The target is a PaaI family thioesterase from Zeimonas.

Target sequence: MHLGALWRDLGPGRSELVLDQQPHHSNSLEMAHGGVVMTLLDVAMARAGSTLAEPERGERSVLITIEMKTTFMAPATGKIRAEGRVLRRTSSMAFCEADLFDGHGHLSARASGTFRYLKQRRQ

Starting nanobody (VHH), numbered sequentially along the chain: QVQLVESGGGLVQAGGSLRLSCTASGRTSSIYNYAWFRQAPGKEREFLATVYASFGHTYYMDSVKGRFTISRDKGKNTVYLQMDSLKPEDTAVYYCTAMRLSRGLTIYWGQGTQVTVSS

The two are predicted to dock like this:
């Protein structure tokens, strides 16, 4: 199963992911299940962190998730919007949050997490 | 492009244990995470647990936390679900999934394996 997603950066340390749950696809995802919701929140946070990566310091644009906590508050239906943001960046870490809104703008899930910036390795 | 094959389902007595396996093949290097779901008769599909492909972090729903353990053998492209202290309400078809993130979200599903817990 493939679901179309739209990514955009909302400025330094901020990201957005929109996922449109179409009716002909939504019988198996009529409500976004916890695994998908958790994944979207994680990616939103990681991409928010990626906007602050510094290539001049040898950093990659990909972060690794160190830990995260997800709170599932309500079923999510329709056009889902996940918004990630960096709360604070240290020398090698980003502390992030993300919110997931359903098609009516209601907060359905929230996550917080800690991410590490990867460095490019020499051969 | 990714195929998932579950195994290890069967009949087990309440209080018993069972280990499910899920072997991934194809373009597995781009997989973001693996997860287990289940669907009992007449019920909606339920997310149980996930494991990240890169660093092996795990996440569990409260319904299975402490009883089920998800793990991964990176070398074999295999994901496991160890199920302990099984209850009759755990009777369901168990599905393995893999999620790839690129320009969109792609979810690959296995065929499912039946688990039946008798009292």
């Amino acid at each position: 199963m493939h679901l179309g997603a739209l990514w955009r950066d909302l400025g330094p340390g901020r990201s957005e992911l929109v996922l449109d749950q179409q009716p002909h696809h939504s019988n198996s995802l009529e409500m976004a299940h916890g695994g998908v919701v958790m994944t979207l929140l994680d990616v939103a946070m990681a991409r928010a962190g990626s906007t602050l990566a510094e290539p001049e310091r040898g950093e990659r644009s990909v972060l690794i998730t160190i830990e995260m906590k997800t709170t599932f508050m309500a079923p999510a239906t329709g056009k889902i919007r996940a918004e990630g943001r960096v709360l604070r960046r240290t020398s090698s870490m980003a502390f992030c949050e993300a919110d997931l809104f359903d098609g009516h703008g209601h907060l359905s899930a929230r996550a917080s997490g800690t991410f590490r910036y990867l460095k490019q390795r020499r051969q | 492009q990714v195929q998932l094959v579950e195994s290890g389902g069967g009949l087990v007595q309440a209080g018993g244990s069972l280990r499910l396996s899920c072997t991934a093949s194809g373009r597995t290097s781009s997989i973001y995470n693996y997860a287990w779901f289940r669907q009992a008769p007449g019920k909606e599909r339920e997310f149980l647990a996930t494991v990240y492909a890169s660093f092996g972090h795990t996440y569990y729903m409260d319904s299975v936390k402490g009883r089920f353990t998800i793990s991964r053998d990176k070398g074999k492209n295999t994901v496991y679900l160890q199920m302990d202290s099984l209850k009759p309400e755990d009777t369901a078809v168990y599905y393995c999934t893999a999620m790839r993130l690129s320009r969109g979200l792609t979810i690959y599903w296995g065929q499912g394996t039946q688990v039946t817990v008798s009292s």

Every structure described here, and every gain, loss or lack of change in binding, is a computational estimate rather than a measurement.

## Variant 1: N33L

Asn33, in the binder's CDR1, forms a hydrogen bond with target Thr39. Replacing it with leucine is predicted to weaken binding greatly, and the variant yields no reliable model of the complex. Leucine is similar in size but has no polar group, so the lost hydrogen bond is a likely cause.

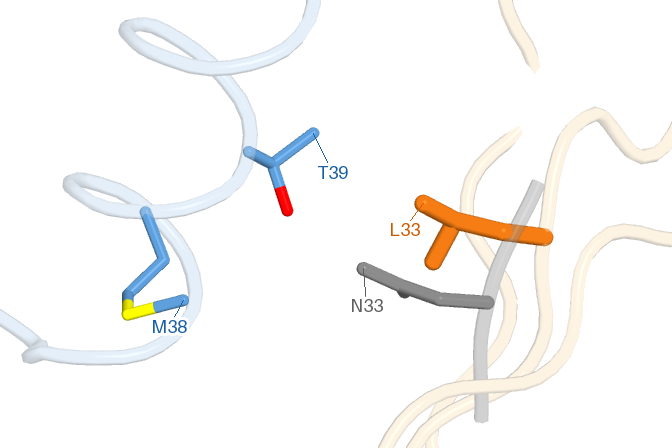
N33L near target Met38 and Thr39, with the old side chain in gray, the new one in orange and target residues in blue. Dashes in these pictures mark polar contacts in a single prediction; only those that persist from model to model count as bonds in the text.

## Variant 2: Y59H+M99I+T106L

In CDR2, Tyr59 lies against target Met38 and hydrogen-bonds to the backbone of Thr70. In CDR3, Met99 touches target Val36 and Thr39, and Thr106 hydrogen-bonds to target His2. Predicted binding is reduced.

The new side chains keep contact with target Met38, Thr39 and His2, but the hydrogen bonds and the Val36 contact disappear. Binder Glu44 also approaches the like-charged target Glu30. Any of these changes could contribute.

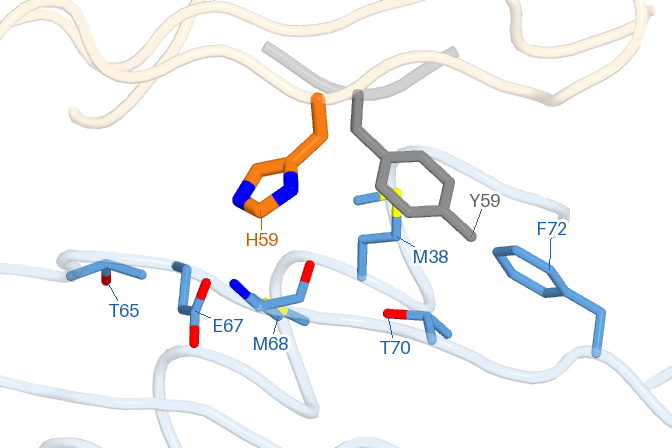
Y59H among target Met38, Met68, Thr70 and Phe72.

## Variant 3: Y52L+G56D+Y59H

All three edits fall in CDR2. Tyr52 hydrogen-bonds to target Asp42 and touches Thr65, Gly56 has no stable partner, and Tyr59 contacts target Met38 and Thr70. The combination is favored by the calculation and becomes the running best.

The pose shifts, bringing Leu52 against target Met38 and His59 against Met38 and Phe72, while Asp56 makes no lasting contact. Binder Asn33 gains a hydrogen bond to the backbone of target Gly35. Smaller side chains at 52 and 59 may let the binder settle better onto the helix bearing Gly35 and Met38, though no single edit can be credited.

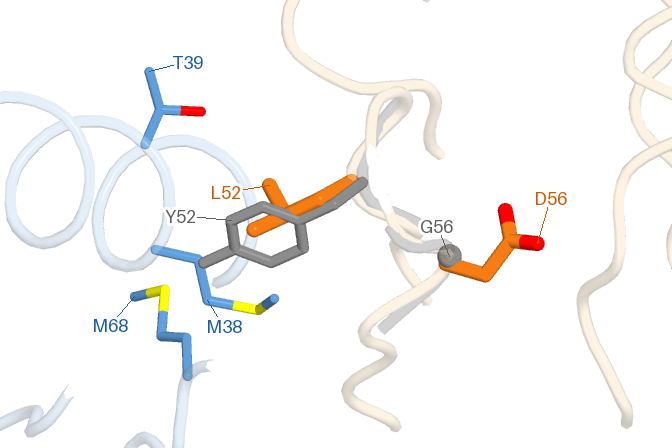
Y52L+G56D near target Met38, Thr39 and Met68, with the old binder superposed on the new pose.

## Variant 4: T50N+S102D+L105I

Thr50 in CDR2 rests on target Gly35 and Met38. In CDR3, Ser102 grazes target Trp7, while Leu105 pairs its backbone with target Leu3 and touches Leu3, Leu19 and Val36. These edits are predicted to destabilize the complex severely, and no dependable pose emerges. An amide may fit poorly against the helix, or the β-branched isoleucine may disturb the backbone pairing, but the effects cannot be separated.

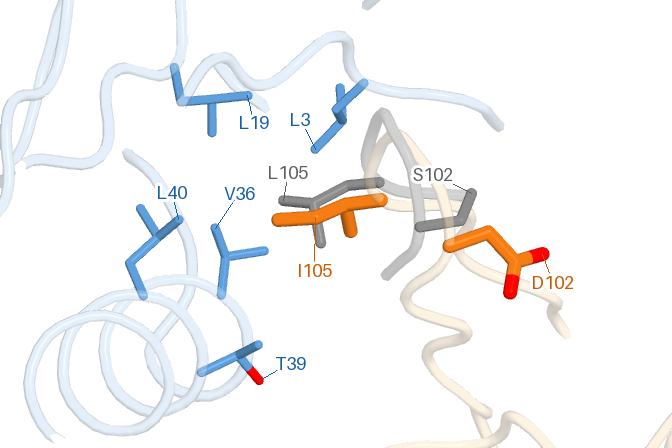
L105I+S102D with target Leu3, Leu19, Val36 and Thr39.

## Variant 5: N33L+H59Y+R103E

Binder Asn33 now hydrogen-bonds to target Thr39 and the Gly35 backbone. His59 touches target Met38 and Phe72, and Arg103 in CDR3 brushes target Ala5 and Trp7. The calculation strongly disfavors this variant.

Tyr59 and Glu103 keep their predecessors' partners, whereas Leu33 touches target Gly35 without hydrogen bonding. Position 33 is therefore the leading suspect, in agreement with variant 1.

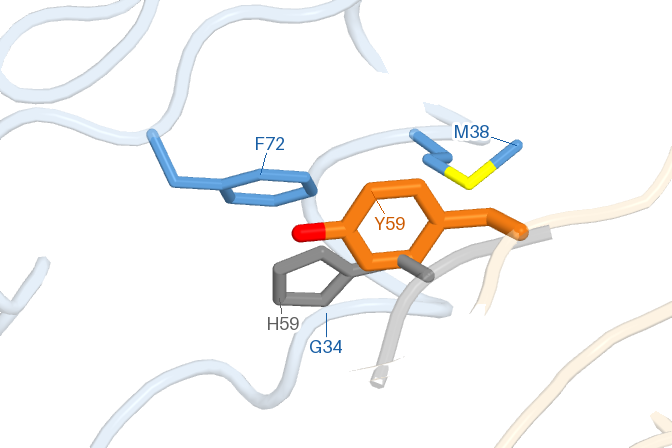
H59Y beside target Gly34, Met38 and Phe72.

## Variant 6: F55L+H57F+S102A

In CDR2, Phe55 contacts target Thr65 and Met68, and His57 touches target Met38 and Met68 and hydrogen-bonds to the Met68 backbone. Ser102 makes only glancing contact with target Trp7. The set is predicted to be deleterious.

Leu55 moves to target Ile64, Phe57 lies along target Ile66 to Met68, and Ala102 has no steady partner. The phenyl ring cannot replace histidine's hydrogen bond, and binder Asn33 also loses its bond to target Gly35. These polar losses plausibly outweigh the new packing.

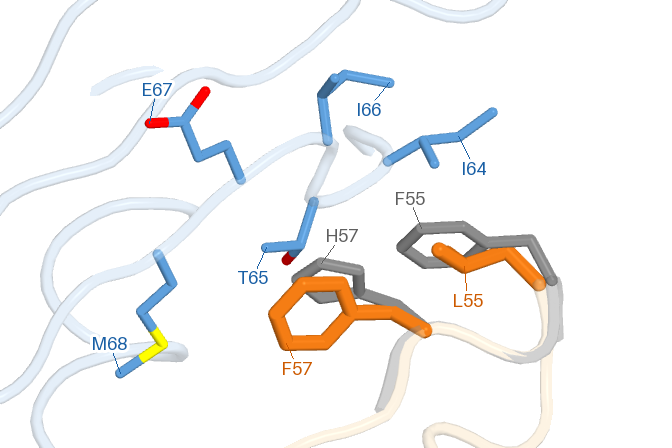
H57F+F55L along target Ile64 to Met68, with the old binder superposed on the new pose.

## Variant 7: F55I

Here binder Phe55, which lies on target Thr65 and Met68, is changed alone. Predicted binding is improved, and F55I joins the running best.

Ile55 touches target Thr65 and Glu67. Nearby, binder His57 gains contact with target Lys69 and a hydrogen bond to Thr70, although binder His59 loses touch with Met38. The more compact side chain may allow CDR2 to lie more favorably along this target strand.

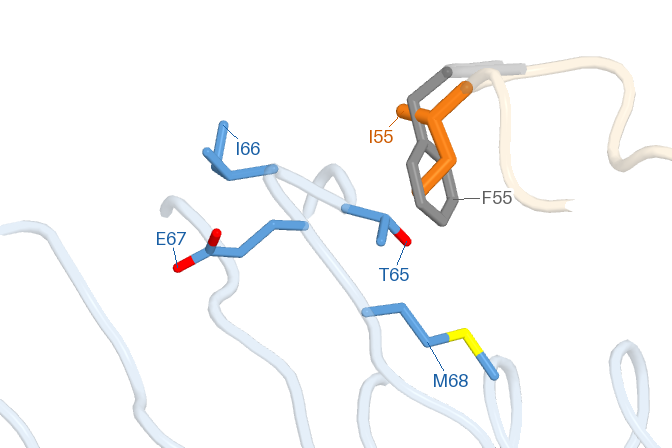
F55I beside target Thr65, Ile66, Glu67 and Met68.

## Variant 8: N33L

This edit returns on the new running best, where binder Asn33 still hydrogen-bonds to target Gly35 and Thr39. Predicted binding is sharply reduced.

Leu33 retains only nonpolar contact with target Gly35, and binder Leu101 parts from target Trp7. With no accompanying edit, this variant supports the inference that the asparagine amide anchors the binder on the helix.

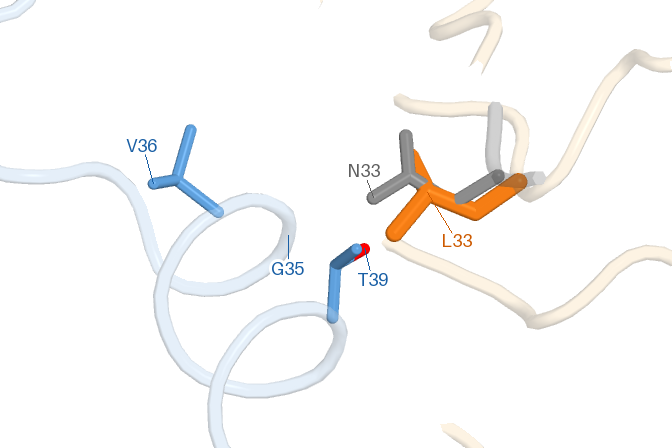
N33L against target Gly35, Val36 and Thr39.

## Variant 9: N33Y+T58V+G104T

Binder Asn33, hydrogen-bonded to target Gly35 and Thr39, is edited along with two peripheral residues. Thr58 in CDR2 skims target Met38, and Gly104 in CDR3 skims target His2, Leu3 and Ala5. The variant is predicted to weaken binding substantially.

Tyr33 touches target Gly35 and Thr39 but hydrogen-bonds to target His33 instead, while Val58 and Thr104 contribute little contact. The long phenol probably cannot stand in for a short amide, although the other edits may share the cost.

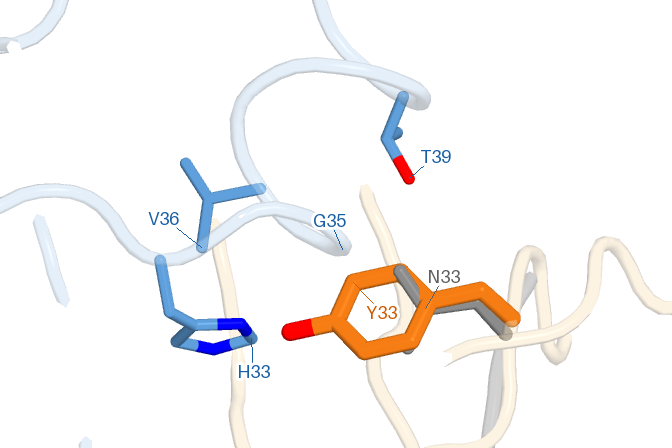
N33Y among target His33, Gly35, Val36 and Thr39.

## Variant 10: T58R+L105A+T106S

Binder Thr58 lies at the fringe of target Met38. Leu105 pairs with the backbone of target Leu3 and touches Leu3 and Leu19, and Thr106 hydrogen-bonds to target His2. Together the edits are predicted to stabilize the complex, and all three are carried forward.

Ala105 and Ser106 preserve the hydrogen bonds, the Leu19 contact is lost, and Arg58 remains marginal. In CDR2, Ser54 gains a hydrogen bond to target Asp42 as Thr50 leaves Met38. Less bulk in CDR3 may permit a small adjustment across the interface.

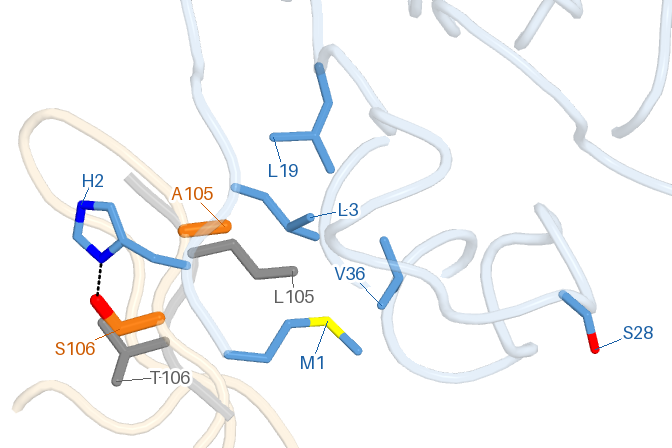
L105A+T106S near target Met1, His2, Leu3, Leu19 and Val36.

## Variant 11: A105L

Binder Ala105 touches target Leu3 and pairs with its backbone, and this edit restores the original leucine. The reversion is disfavored by the calculation.

Leu105 reaches target Leu19 and Val36, and binder Thr50 regains Met38, but the bond between binder Ser54 and target Asp42 is lost. Alanine is thus preferred in this background despite touching less of the target, perhaps because leucine props the binder in a poorer position.

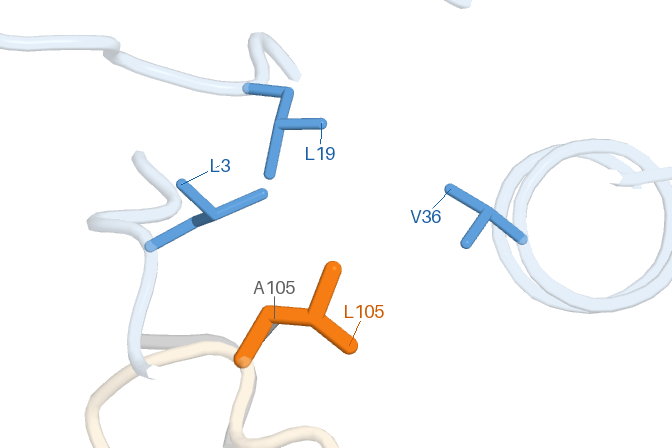
A105L facing target Leu3, Leu19 and Val36.

## Variant 12: S54R+H59N+R103F

Binder Ser54 hydrogen-bonds to target Asp42, His59 contacts target Met38 and Phe72, and Arg103 grazes target Ala5. A large reduction in binding is predicted.

Arg54 forms no salt bridge with target Asp42 and, like Phe103, finds no stable partner. Asn59 keeps target Met38 but loses Phe72. Giving up a short-range hydrogen bond together with an aromatic contact probably accounts for much of the decline.

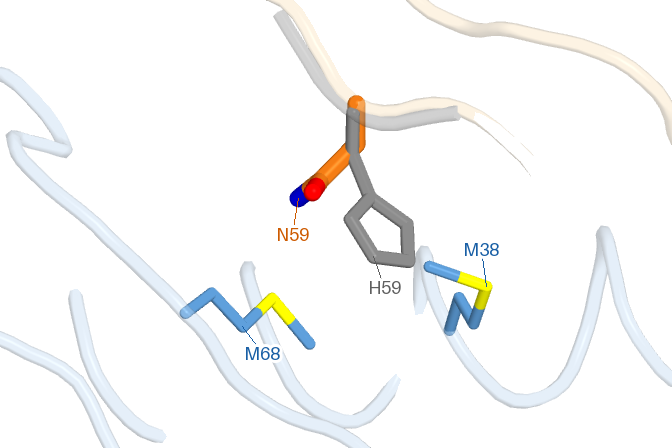
H59N near target Met38 and Met68, with the old binder superposed on the new pose.

## Variant 13: G104A

Binder Gly104 makes only faint contact with target Leu3 and Ala5. With alanine, predicted binding is essentially unchanged, and the running best keeps glycine. Ala104 touches target His2, so this edge of the interface seems to accommodate a methyl group without benefiting from it.

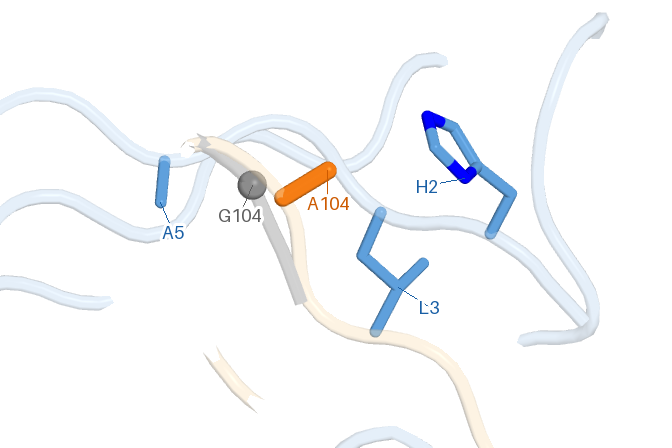
G104A beside target His2, Leu3 and Ala5.

## Variant 14: H59W

Binder His59 sits against target Met38 and Phe72. Tryptophan here is predicted to weaken binding. It touches the same residues, so the contacts do not explain the result, though the larger ring may fit less comfortably.

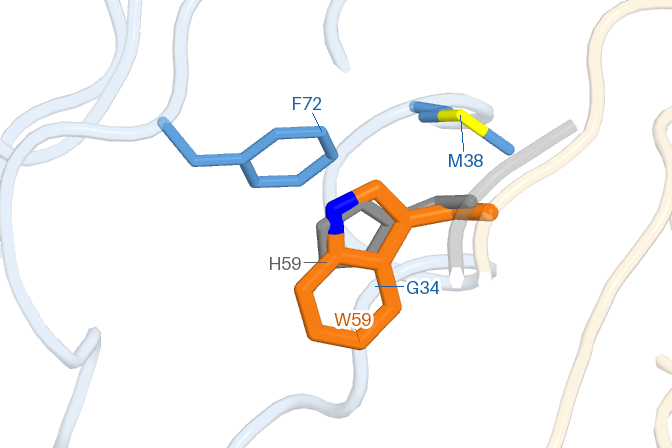
H59W with target Gly34, Met38 and Phe72.

## Variant 15: T50Q

Binder Thr50 lies directly on target Gly34 and Gly35. Glutamine is predicted to be highly deleterious, and the complex can no longer be modelled with confidence. Glycines allow a close approach to the helix backbone, which probably leaves little room for a longer polar side chain. The asparagine in variant 4 is consistent with this reading.

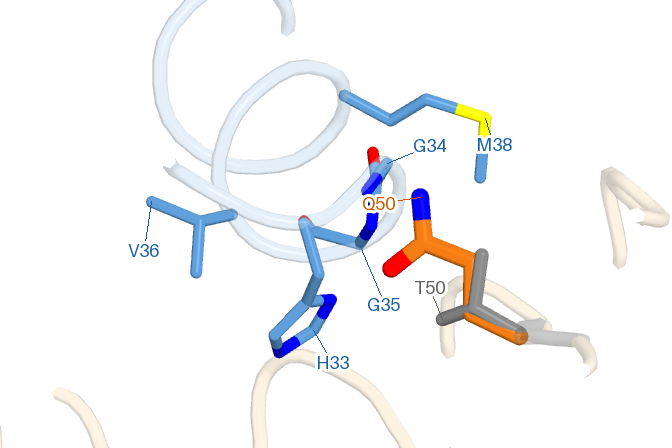
T50Q near target His33, Gly34, Gly35 and Met38, with the variant superposed on the earlier design's pose.

## Variant 16: S54D+R58G+G104N

Binder Ser54 hydrogen-bonds to target Asp42, while Arg58 lightly touches target Met38 and Gly104 brushes target Leu3 and Ala5. This combination is heavily disfavored by the calculation.

The pose shifts, none of the new residues holds a steady contact, and binder Thr50 loses target Gly34. Repulsion between binder Asp54 and target Asp42 is a plausible contributor, though the edit is not tested alone.

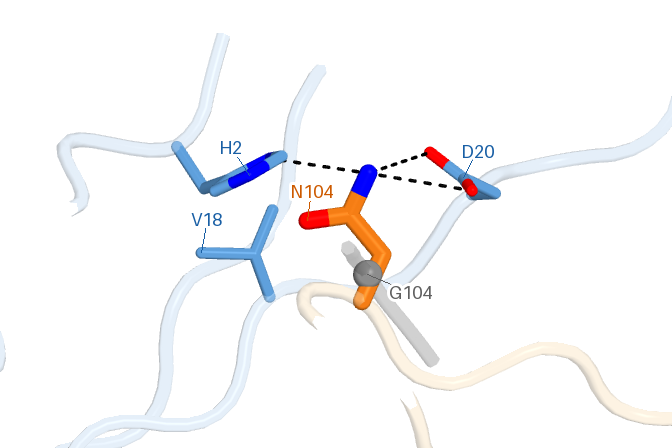
G104N with target His2, Val18 and Asp20, the old binder being superposed on the new pose.

## Variant 17: L52N+R58P+L101I

Binder Leu52 rests on target Met38, which Arg58 only grazes, and Leu101 in CDR3 contacts target Trp7 and Val43. Predicted binding is greatly reduced, with no trustworthy pose. Asparagine may be too polar a partner for methionine, proline may distort the CDR2 backbone, and isoleucine may pack differently from leucine. Their shares cannot be assigned.

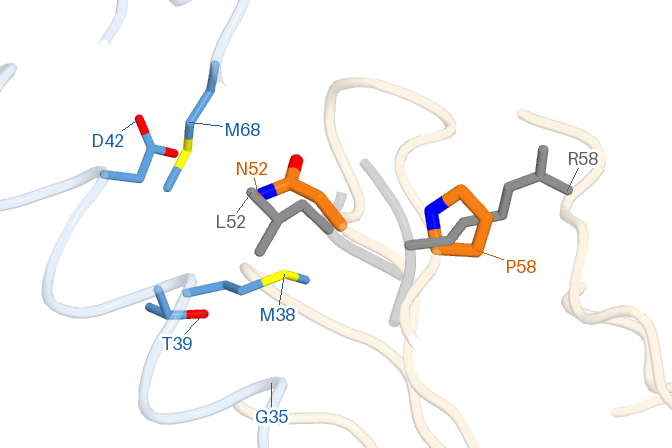
L52N+R58P near target Gly35, Met38, Asp42 and Met68, with the variant superposed on the earlier design's pose.

## Variant 18: L52G+L101F+G104D

Binder Leu52 covers target Met38, Leu101 touches target Trp7 and Val43, and Gly104 skims target Leu3 and Ala5. The edits are predicted to destabilize the complex markedly.

The binder adopts a different pose, in which Phe101 meets target Leu6, Trp7, Leu17, Val18, Leu19 and Leu40, while Gly52 and Asp104 lack stable partners. The extensive packing of one aromatic residue apparently does not compensate for leaving the earlier arrangement.

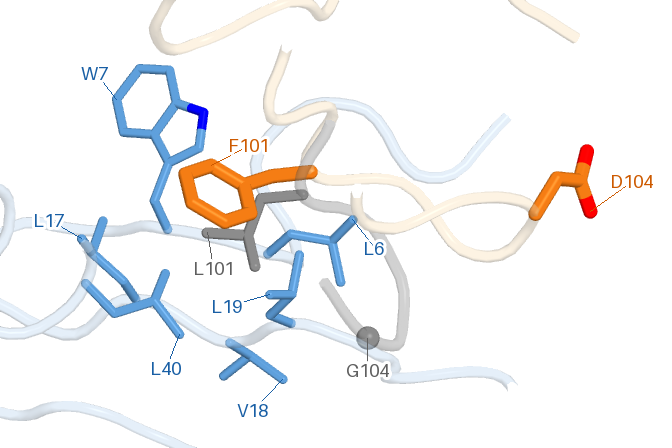
L101F+G104D near target Trp7, Leu17, Leu19 and Leu40, with the old binder superposed on the new pose.

## The resulting design

The best design overall is variant 10, which carries Y52L+F55I+G56D+T58R+Y59H+L105A+T106S. Its interface is modelled with confidence, and its predicted binding is greatly improved over the starting nanobody.

Final sequence: QVQLVESGGGLVQAGGSLRLSCTASGRTSSIYNYAWFRQAPGKEREFLATVLASIDHRHYMDSVKGRFTISRDKGKNTVYLQMDSLKPEDTAVYYCTAMRLSRGASIYWGQGTQVTVSS

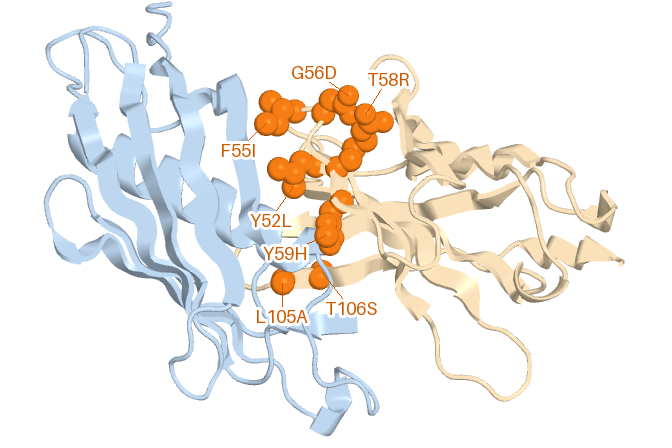
The whole final complex, with the target in pale blue, the binder in pale orange and side chains that differ from the start as orange spheres.

## What the predictions favor

The predictions favor a close fit on the target helix from Gly34 to Val43. The clearest requirements are binder Asn33, whose short amide hydrogen-bonds to target Gly35 and Thr39, and a compact residue such as Thr50 over the target's glycines. Binder Leu52 supplies a nonpolar partner for target Met38, and Ser54 offers a small hydroxyl to Asp42, although neither is tested alone. Binder Tyr32, Met99 and Leu101 cover target Val36, Thr39, Val43 and Trp7, while framework Phe37 and Phe47 meet target His33.

Along the target strand from Thr65 to Phe72, the calculation prefers isoleucine to phenylalanine at binder position 55 and histidine to tryptophan at 59, with His57 hydrogen-bonding to target Thr70. At the target's N terminus, binder residues 105 and 107 pair with the backbone and Ser106 bonds to target His2. Alanine is favored over leucine at 105.

The changes to avoid are leucine or tyrosine at binder position 33, amide side chains at 50 and, less certainly, charged residues at 54. Added bulk brings no predicted benefit merely by touching more of the target, and the favored variants are those that keep the hydrogen bonds to the helix while trimming side chains around them.